# Side-chain recognition between a minibinder and L-fucose mutarotase

The target was L-fucose mutarotase from Escherichia coli, an enzyme that interconverts the anomers of L-fucose.

Target sequence: MLKTISPLISPELLKVLAEMGHGDEIIFSDAHFPAHSMGPQVIRADGLLVSDLLQAIIPLFELDSYAPPLVMMAAVEGDTLDPEVERRYRNALSLQAPCPDIIRINRFAFYERAQKAFAIVITGERAKYGNILLKKGVTP

Starting minibinder, 65 residues: NSEREMLDEIFSFLMRMLSRANERIEEVAESGLSPEEKEEQLAALREKAAIYERSLDDVEEEMNQ

The site comprised the target's N-terminal loop (Met1 to Ile5), a helical face between Pro11 and Glu19, the stretch from Ile58 to Glu62, a loop from Leu95 to Pro98, and the C-terminal tail. All structures and binding effects described here were computed, not measured.

## 1. K48R

K48R pushed predicted binding upward and was carried forward. The starting design had no reliable placement on the target, whereas Arg48, in the binder's second helix, hydrogen-bonded to the target backbone at Ile58, Pro59 and Phe61. It also lay against Leu95 and hydrogen-bonded to Gln96. Arginine's broad guanidinium group can span backbone carbonyls more readily than lysine's amine, which probably helped fix the binder in place.

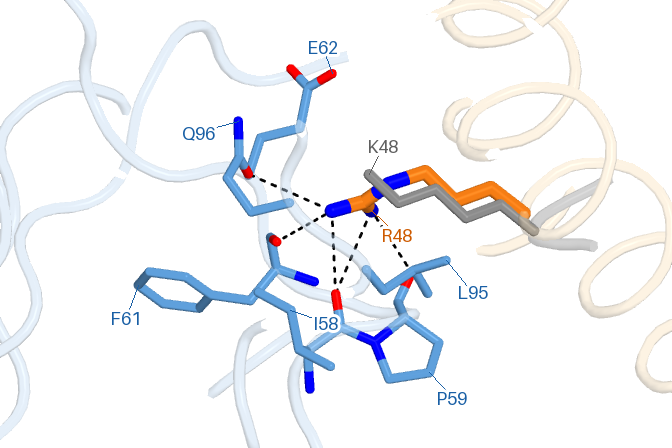
K48R, with the old side chain in gray, the new one in orange, and target Ile58, Pro59, Phe61, Glu62, Leu95 and Gln96 in blue. These views use one predicted model apiece and draw its polar contacts as dashes; a bond that most other predictions lack is treated as absent in the text.

## 2. M6F/E9W

For modelled binding, M6F/E9W was inconsequential, and the pair was not kept. In the binder's first helix, position 6 shifted from target Pro11 to Leu14. Position 9 exchanged a salt bridge with target Lys15, and a like-charge approach to Glu19, for contact with Ala18. Elsewhere, binder Arg48 gained a salt bridge with target Glu62, while binder Phe13 and Met17 lost nonpolar contacts. Gains and losses may have cancelled.

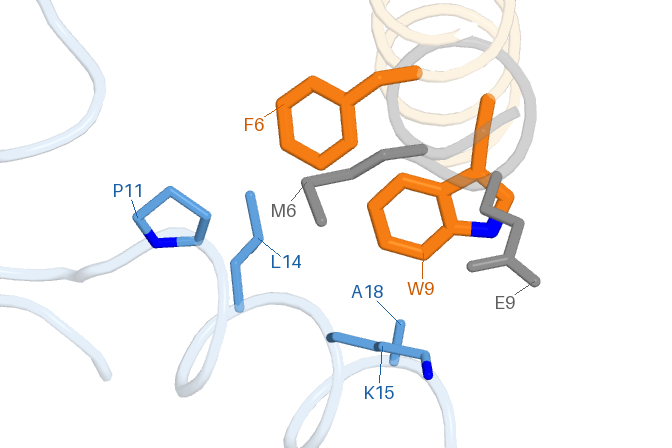
M6F/E9W with target Pro11, Leu14, Lys15 and Ala18.

## 3. R24S

After R24S, the binder was expected to bind more loosely, so arginine stayed. Arg24, in the first helix, had formed a salt bridge with target Glu62. Serine has neither the charge nor the reach for that pairing, which may explain why the variant found no well-defined position.

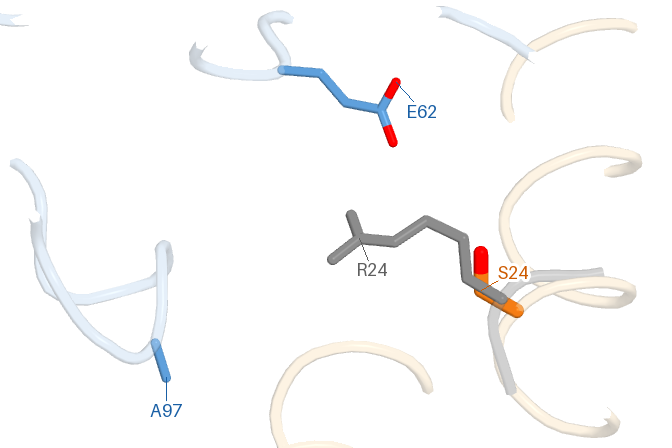
R24S with target Glu62 and Ala97.

## 4. D58M

Computed binding after D58M was far worse than that of the best design so far. Asp58, in the second helix, had nestled against target Leu2, Lys3 and Thr4, hydrogen-bonding to the backbone of Lys3 and Thr4 and to the Thr4 side chain. Methionine cannot reproduce a carboxylate's hydrogen bonds, and the variant lacked a dependable binding mode.

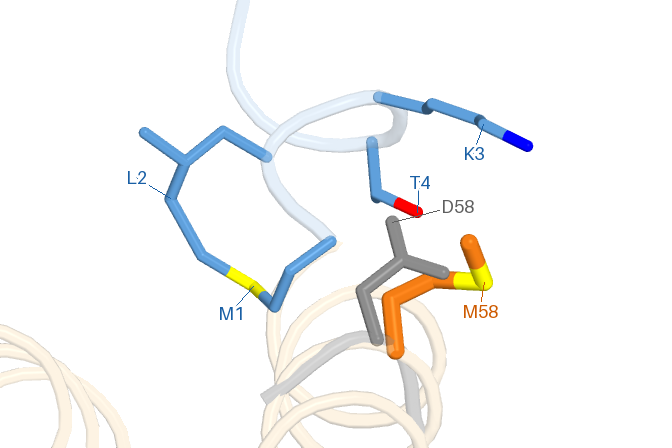
D58M with target Met1, Leu2, Lys3 and Thr4.

## 5. Y52W

The Y52W variant lost a great deal of predicted affinity and was set aside. Tyr52, in the second helix, had rested on target Pro59 and hydrogen-bonded to its backbone. With tryptophan, the binder's placement became uncertain, perhaps because the larger ring fitted poorly and presented its donor in a different direction.

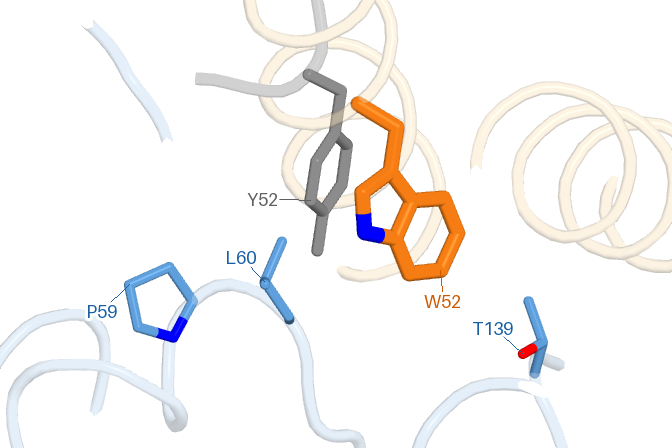
Y52W with target Pro59, Leu60 and Thr139.

## 6. M17L

M17L moved computed binding upward and was retained. Both side chains reached from the first helix to target Leu60, and binder Arg16 now also hydrogen-bonded to the backbone of target Ala18. Branched and less flexible than methionine, leucine may have made the same hydrophobic contact at a smaller cost in conformational freedom.

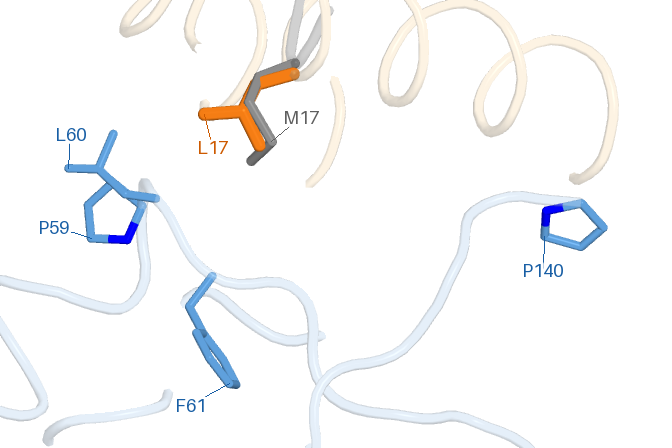
M17L with target Pro59, Leu60, Phe61 and Pro140.

## 7. S19V

For predicted binding, S19V made little difference, and serine remained. Neither residue at this first-helix position held a lasting contact with the target. Binder Glu9 gained a salt bridge with target Lys15, and binder Arg24 settled against target Glu62, without evident benefit.

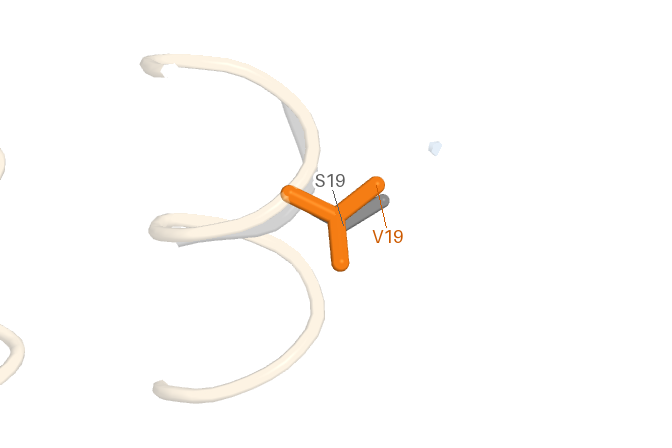
S19V, with no target residue near enough to be drawn.

## 8. S55A

After S55A, the binder was predicted to bind more tightly, and alanine was adopted. Ser55, in the second helix, had hydrogen-bonded to target Thr4, whereas Ala55 simply sat against it. Alanine favors helices and has no hydroxyl to strip of water, advantages that may have outweighed the lost bond.

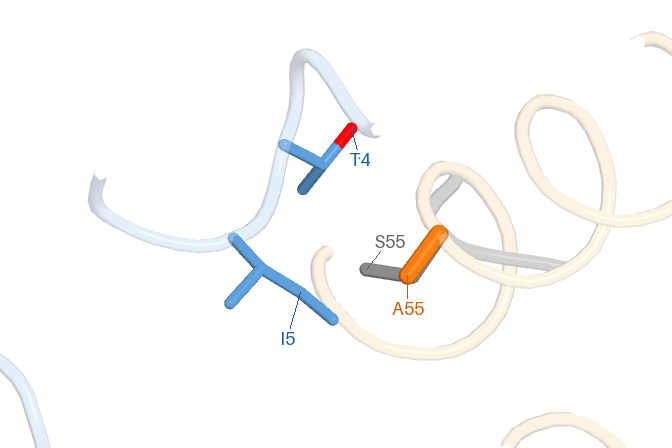
S55A with target Thr4 and Ile5.

## 9. Q41I

Modelled binding after Q41I fell far below that of the best design so far. Gln41, early in the second helix, had lain along target Ala97 and Pro98, but the variant could not be placed reliably. Although those partners are nonpolar, β-branched isoleucine may have been unable to follow the loop as the longer, flexible glutamine did.

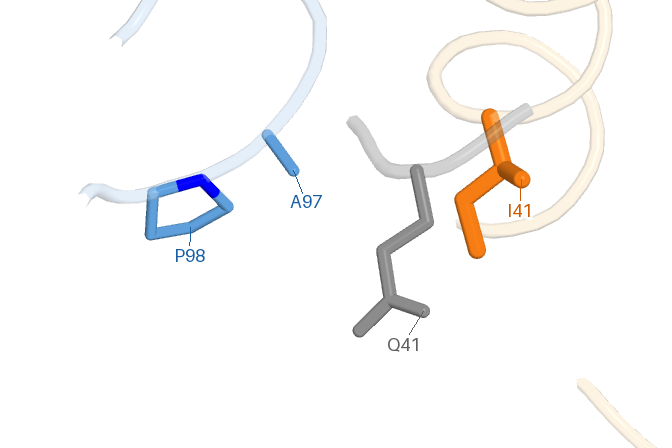
Q41I with target Ala97 and Pro98.

## 10. R24Y

The R24Y variant suffered a large loss of computed affinity and was discarded. Tyrosine removed the charge that had paired with target Glu62, and no convincing complex emerged. Since a small and a large neutral residue both fared worse here, positive charge probably mattered at this stage, with the ring's bulk a possible further penalty.

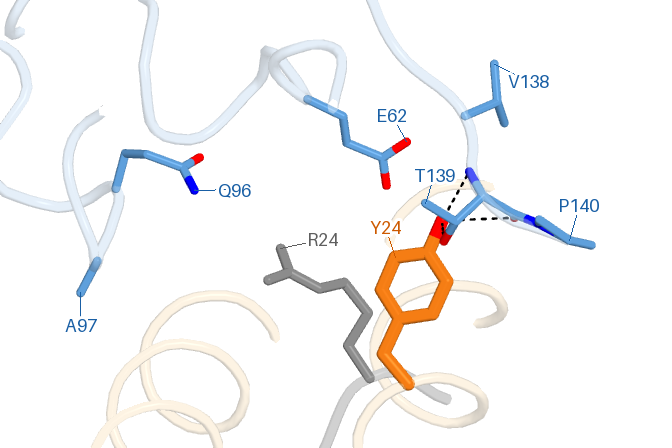
R24Y with target Glu62, Gln96, Ala97, Val138, Thr139 and Pro140.

## 11. M6W

M6W raised predicted binding and was carried forward. Binder Met6 had touched target Pro11, while Trp6 lay across Leu14 and Lys15. The broad indole plausibly covered more nonpolar surface, including the lysine's hydrocarbon stem. The gain came even though binder Ile10 lost contact with target Leu2 and binder Arg24 lost its salt bridge with target Glu62, so that bridge was not indispensable in every setting.

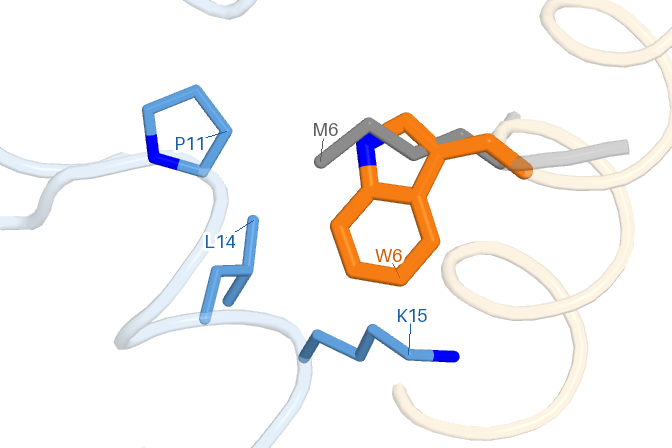
M6W with target Pro11, Leu14 and Lys15.

## 12. E23Q

For computed binding, E23Q was essentially neutral and was not adopted. Neither side chain at this first-helix position engaged the target steadily. Elsewhere, binder Arg24, Glu61 and Glu62 gained contacts with target Thr139, Lys3 and Met1, respectively, while binder Arg20 drew away from target Glu62 and Pro140.

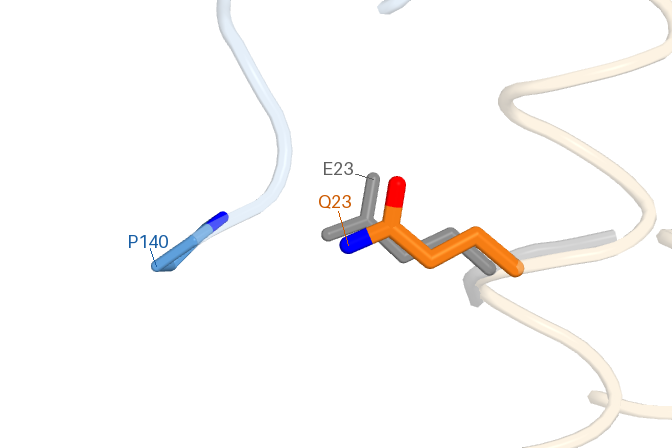
E23Q with target Pro140.

## 13. S19V

After S19V, now made on the updated design, the binder was expected to bind as before, and serine again stayed. Both residues only grazed target Pro140, probably too lightly for valine's hydrophobicity to matter. New contacts from binder Trp6 to target Leu2 and from binder Glu61 to target Lys3 brought no clear advantage.

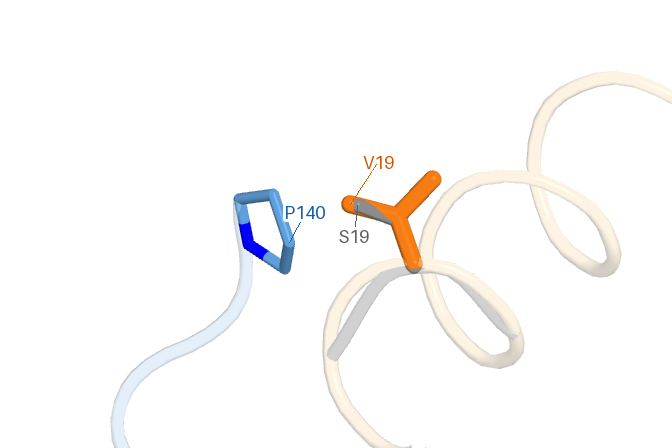
S19V with target Pro140.

## 14. W6F/E26R

Predicted binding after W6F/E26R was better than that of the best design so far, and both substitutions were kept. Binder Phe6 rested on target Pro11, leaving tryptophan's partners Leu14 and Lys15. Position 26, also in the first helix, had no persistent target contact before or after. Ring fit or the shift in overall charge could have helped, but neither substitution was tested alone, so neither can take the credit.

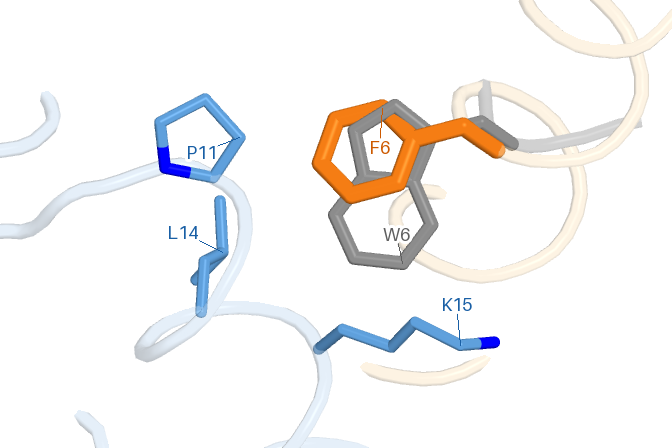
W6F with target Pro11, Leu14 and Lys15.

## 15. Y52L

The Y52L variant lost a little modelled affinity, so tyrosine was retained. Leu52 merely brushed target Pro59 and Leu60 and could not supply tyrosine's hydrogen bond. Binder Arg16 and Arg48 also lost bonds to the target backbone at Ala18 and Phe61, respectively, though binder Phe6 and Arg48 gained packing. Set beside Y52W, this suggested that the site tolerated a smaller residue more readily than a larger one.

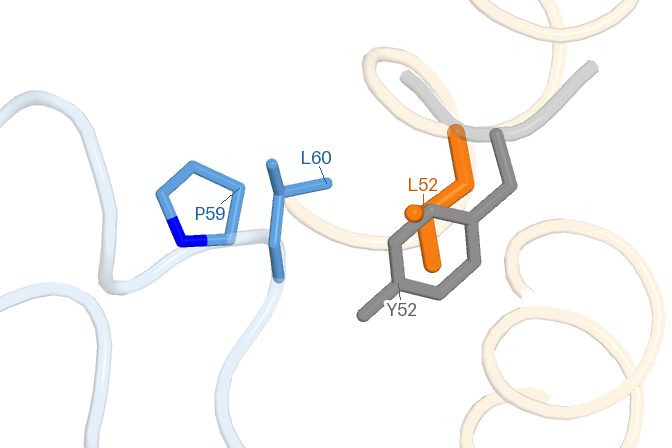
Y52L with target Pro59 and Leu60.

## 16. D58T

D58T drove predicted binding sharply downward and was dropped. Binder Asp58 had been hydrogen-bonded to target Lys3 and Thr4, and without it the binder had no trustworthy placement. Threonine is polar, but uncharged and branched. Together with D58M, the result pointed to a need for aspartate's charge and geometry at the target's N-terminal loop.

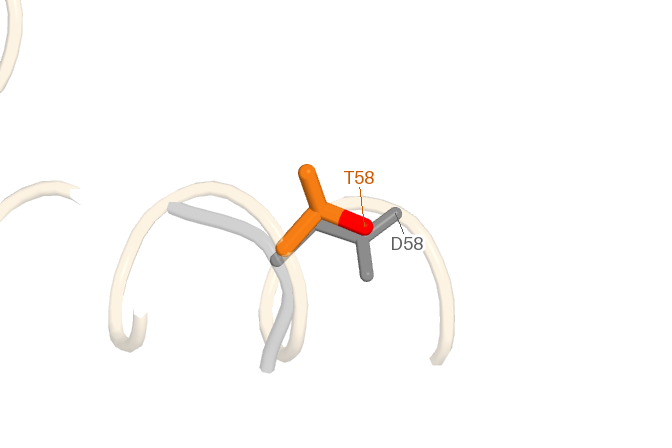
D58T, with the old binder laid onto the new pose and no target residue close enough to be drawn.

## 17. F6Y

For modelled binding, F6Y was harmful, and phenylalanine stayed. Both rings lay against target Pro11, so the contacts did not explain the difference. One possibility is that the added hydroxyl gave up water without finding a partner.

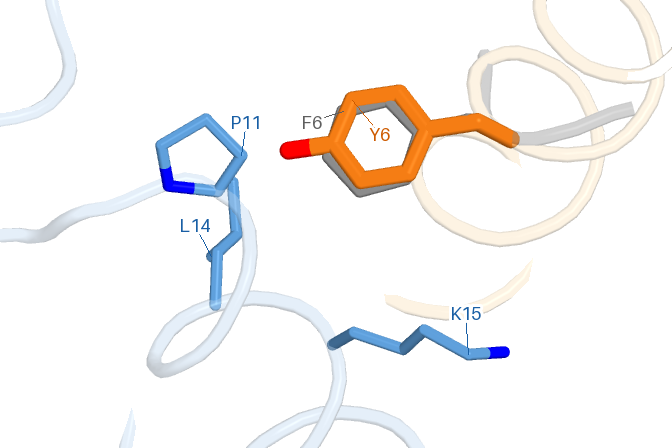
F6Y with target Pro11, Leu14 and Lys15.

## 18. E40V

After E40V, the binder was predicted to bind much as before, and glutamate remained. Glu40, in the second helix, had leaned on target Ala97, which valine scarcely reached. Binder Gln41, Ala44 and Arg48 lost contacts with the same target loop, while binder Phe6 gained contact with target Lys15 and binder Arg20 with target Val138 and Thr139. These shifts may have offset one another.

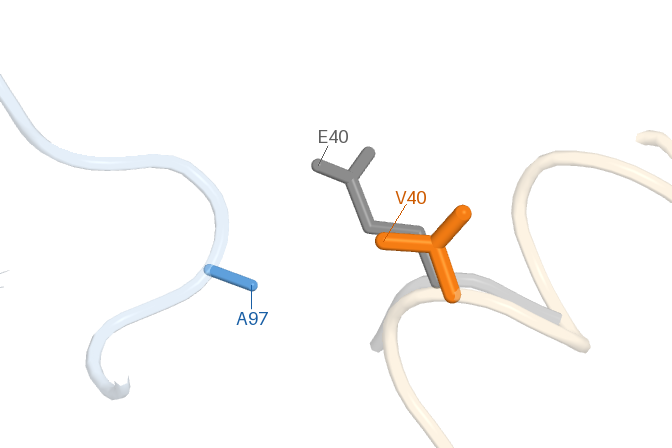
E40V with target Ala97.

## The final design

The best design overall was variant 14, which carried M6F/M17L/E26R/K48R/S55A relative to the start. Its predicted binding was far better than that of the starting design, and its interface was modelled with confidence.

Final sequence: NSEREFLDEIFSFLMRLLSRANERIREVAESGLSPEEKEEQLAALRERAAIYERALDDVEEEMNQ

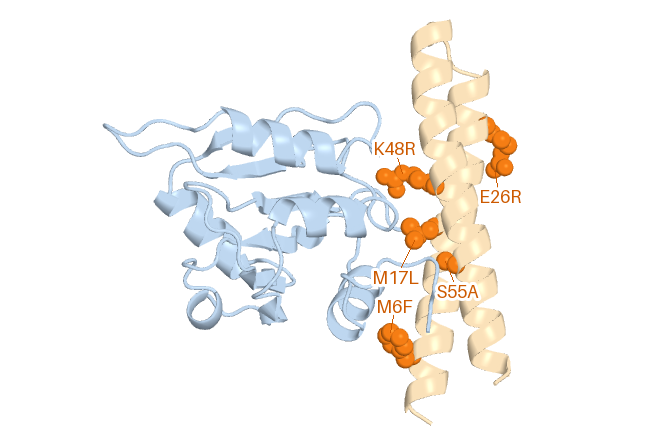
The whole final complex, with the target in pale blue, the binder in pale orange and the side chains that differ from the start as orange spheres.

## What this target wants from a binder

The predictions favored polar anchors in the second helix that engaged the target's backbone: arginine at 48 for target Ile58, Pro59 and Phe61, tyrosine at 52 for Pro59, and aspartate at 58 for Lys3 and Thr4. Around them, they favored closely fitting side chains: leucine at 17 against target Leu60, alanine at 55 against Thr4, and glutamine at 41 along Ala97 and Pro98. Position 6 suited an aromatic ring without a hydroxyl, although phenylalanine surpassed tryptophan only in company with E26R.

The predictions argued against methionine or threonine at 58, tryptophan at 52, isoleucine at 41 and tyrosine at 6, and mildly against leucine at 52. They also favored keeping arginine at 24 over serine or tyrosine, even though its salt bridge was absent from the final complex. The substitutions tried at binder positions 19, 23 and 40 changed little.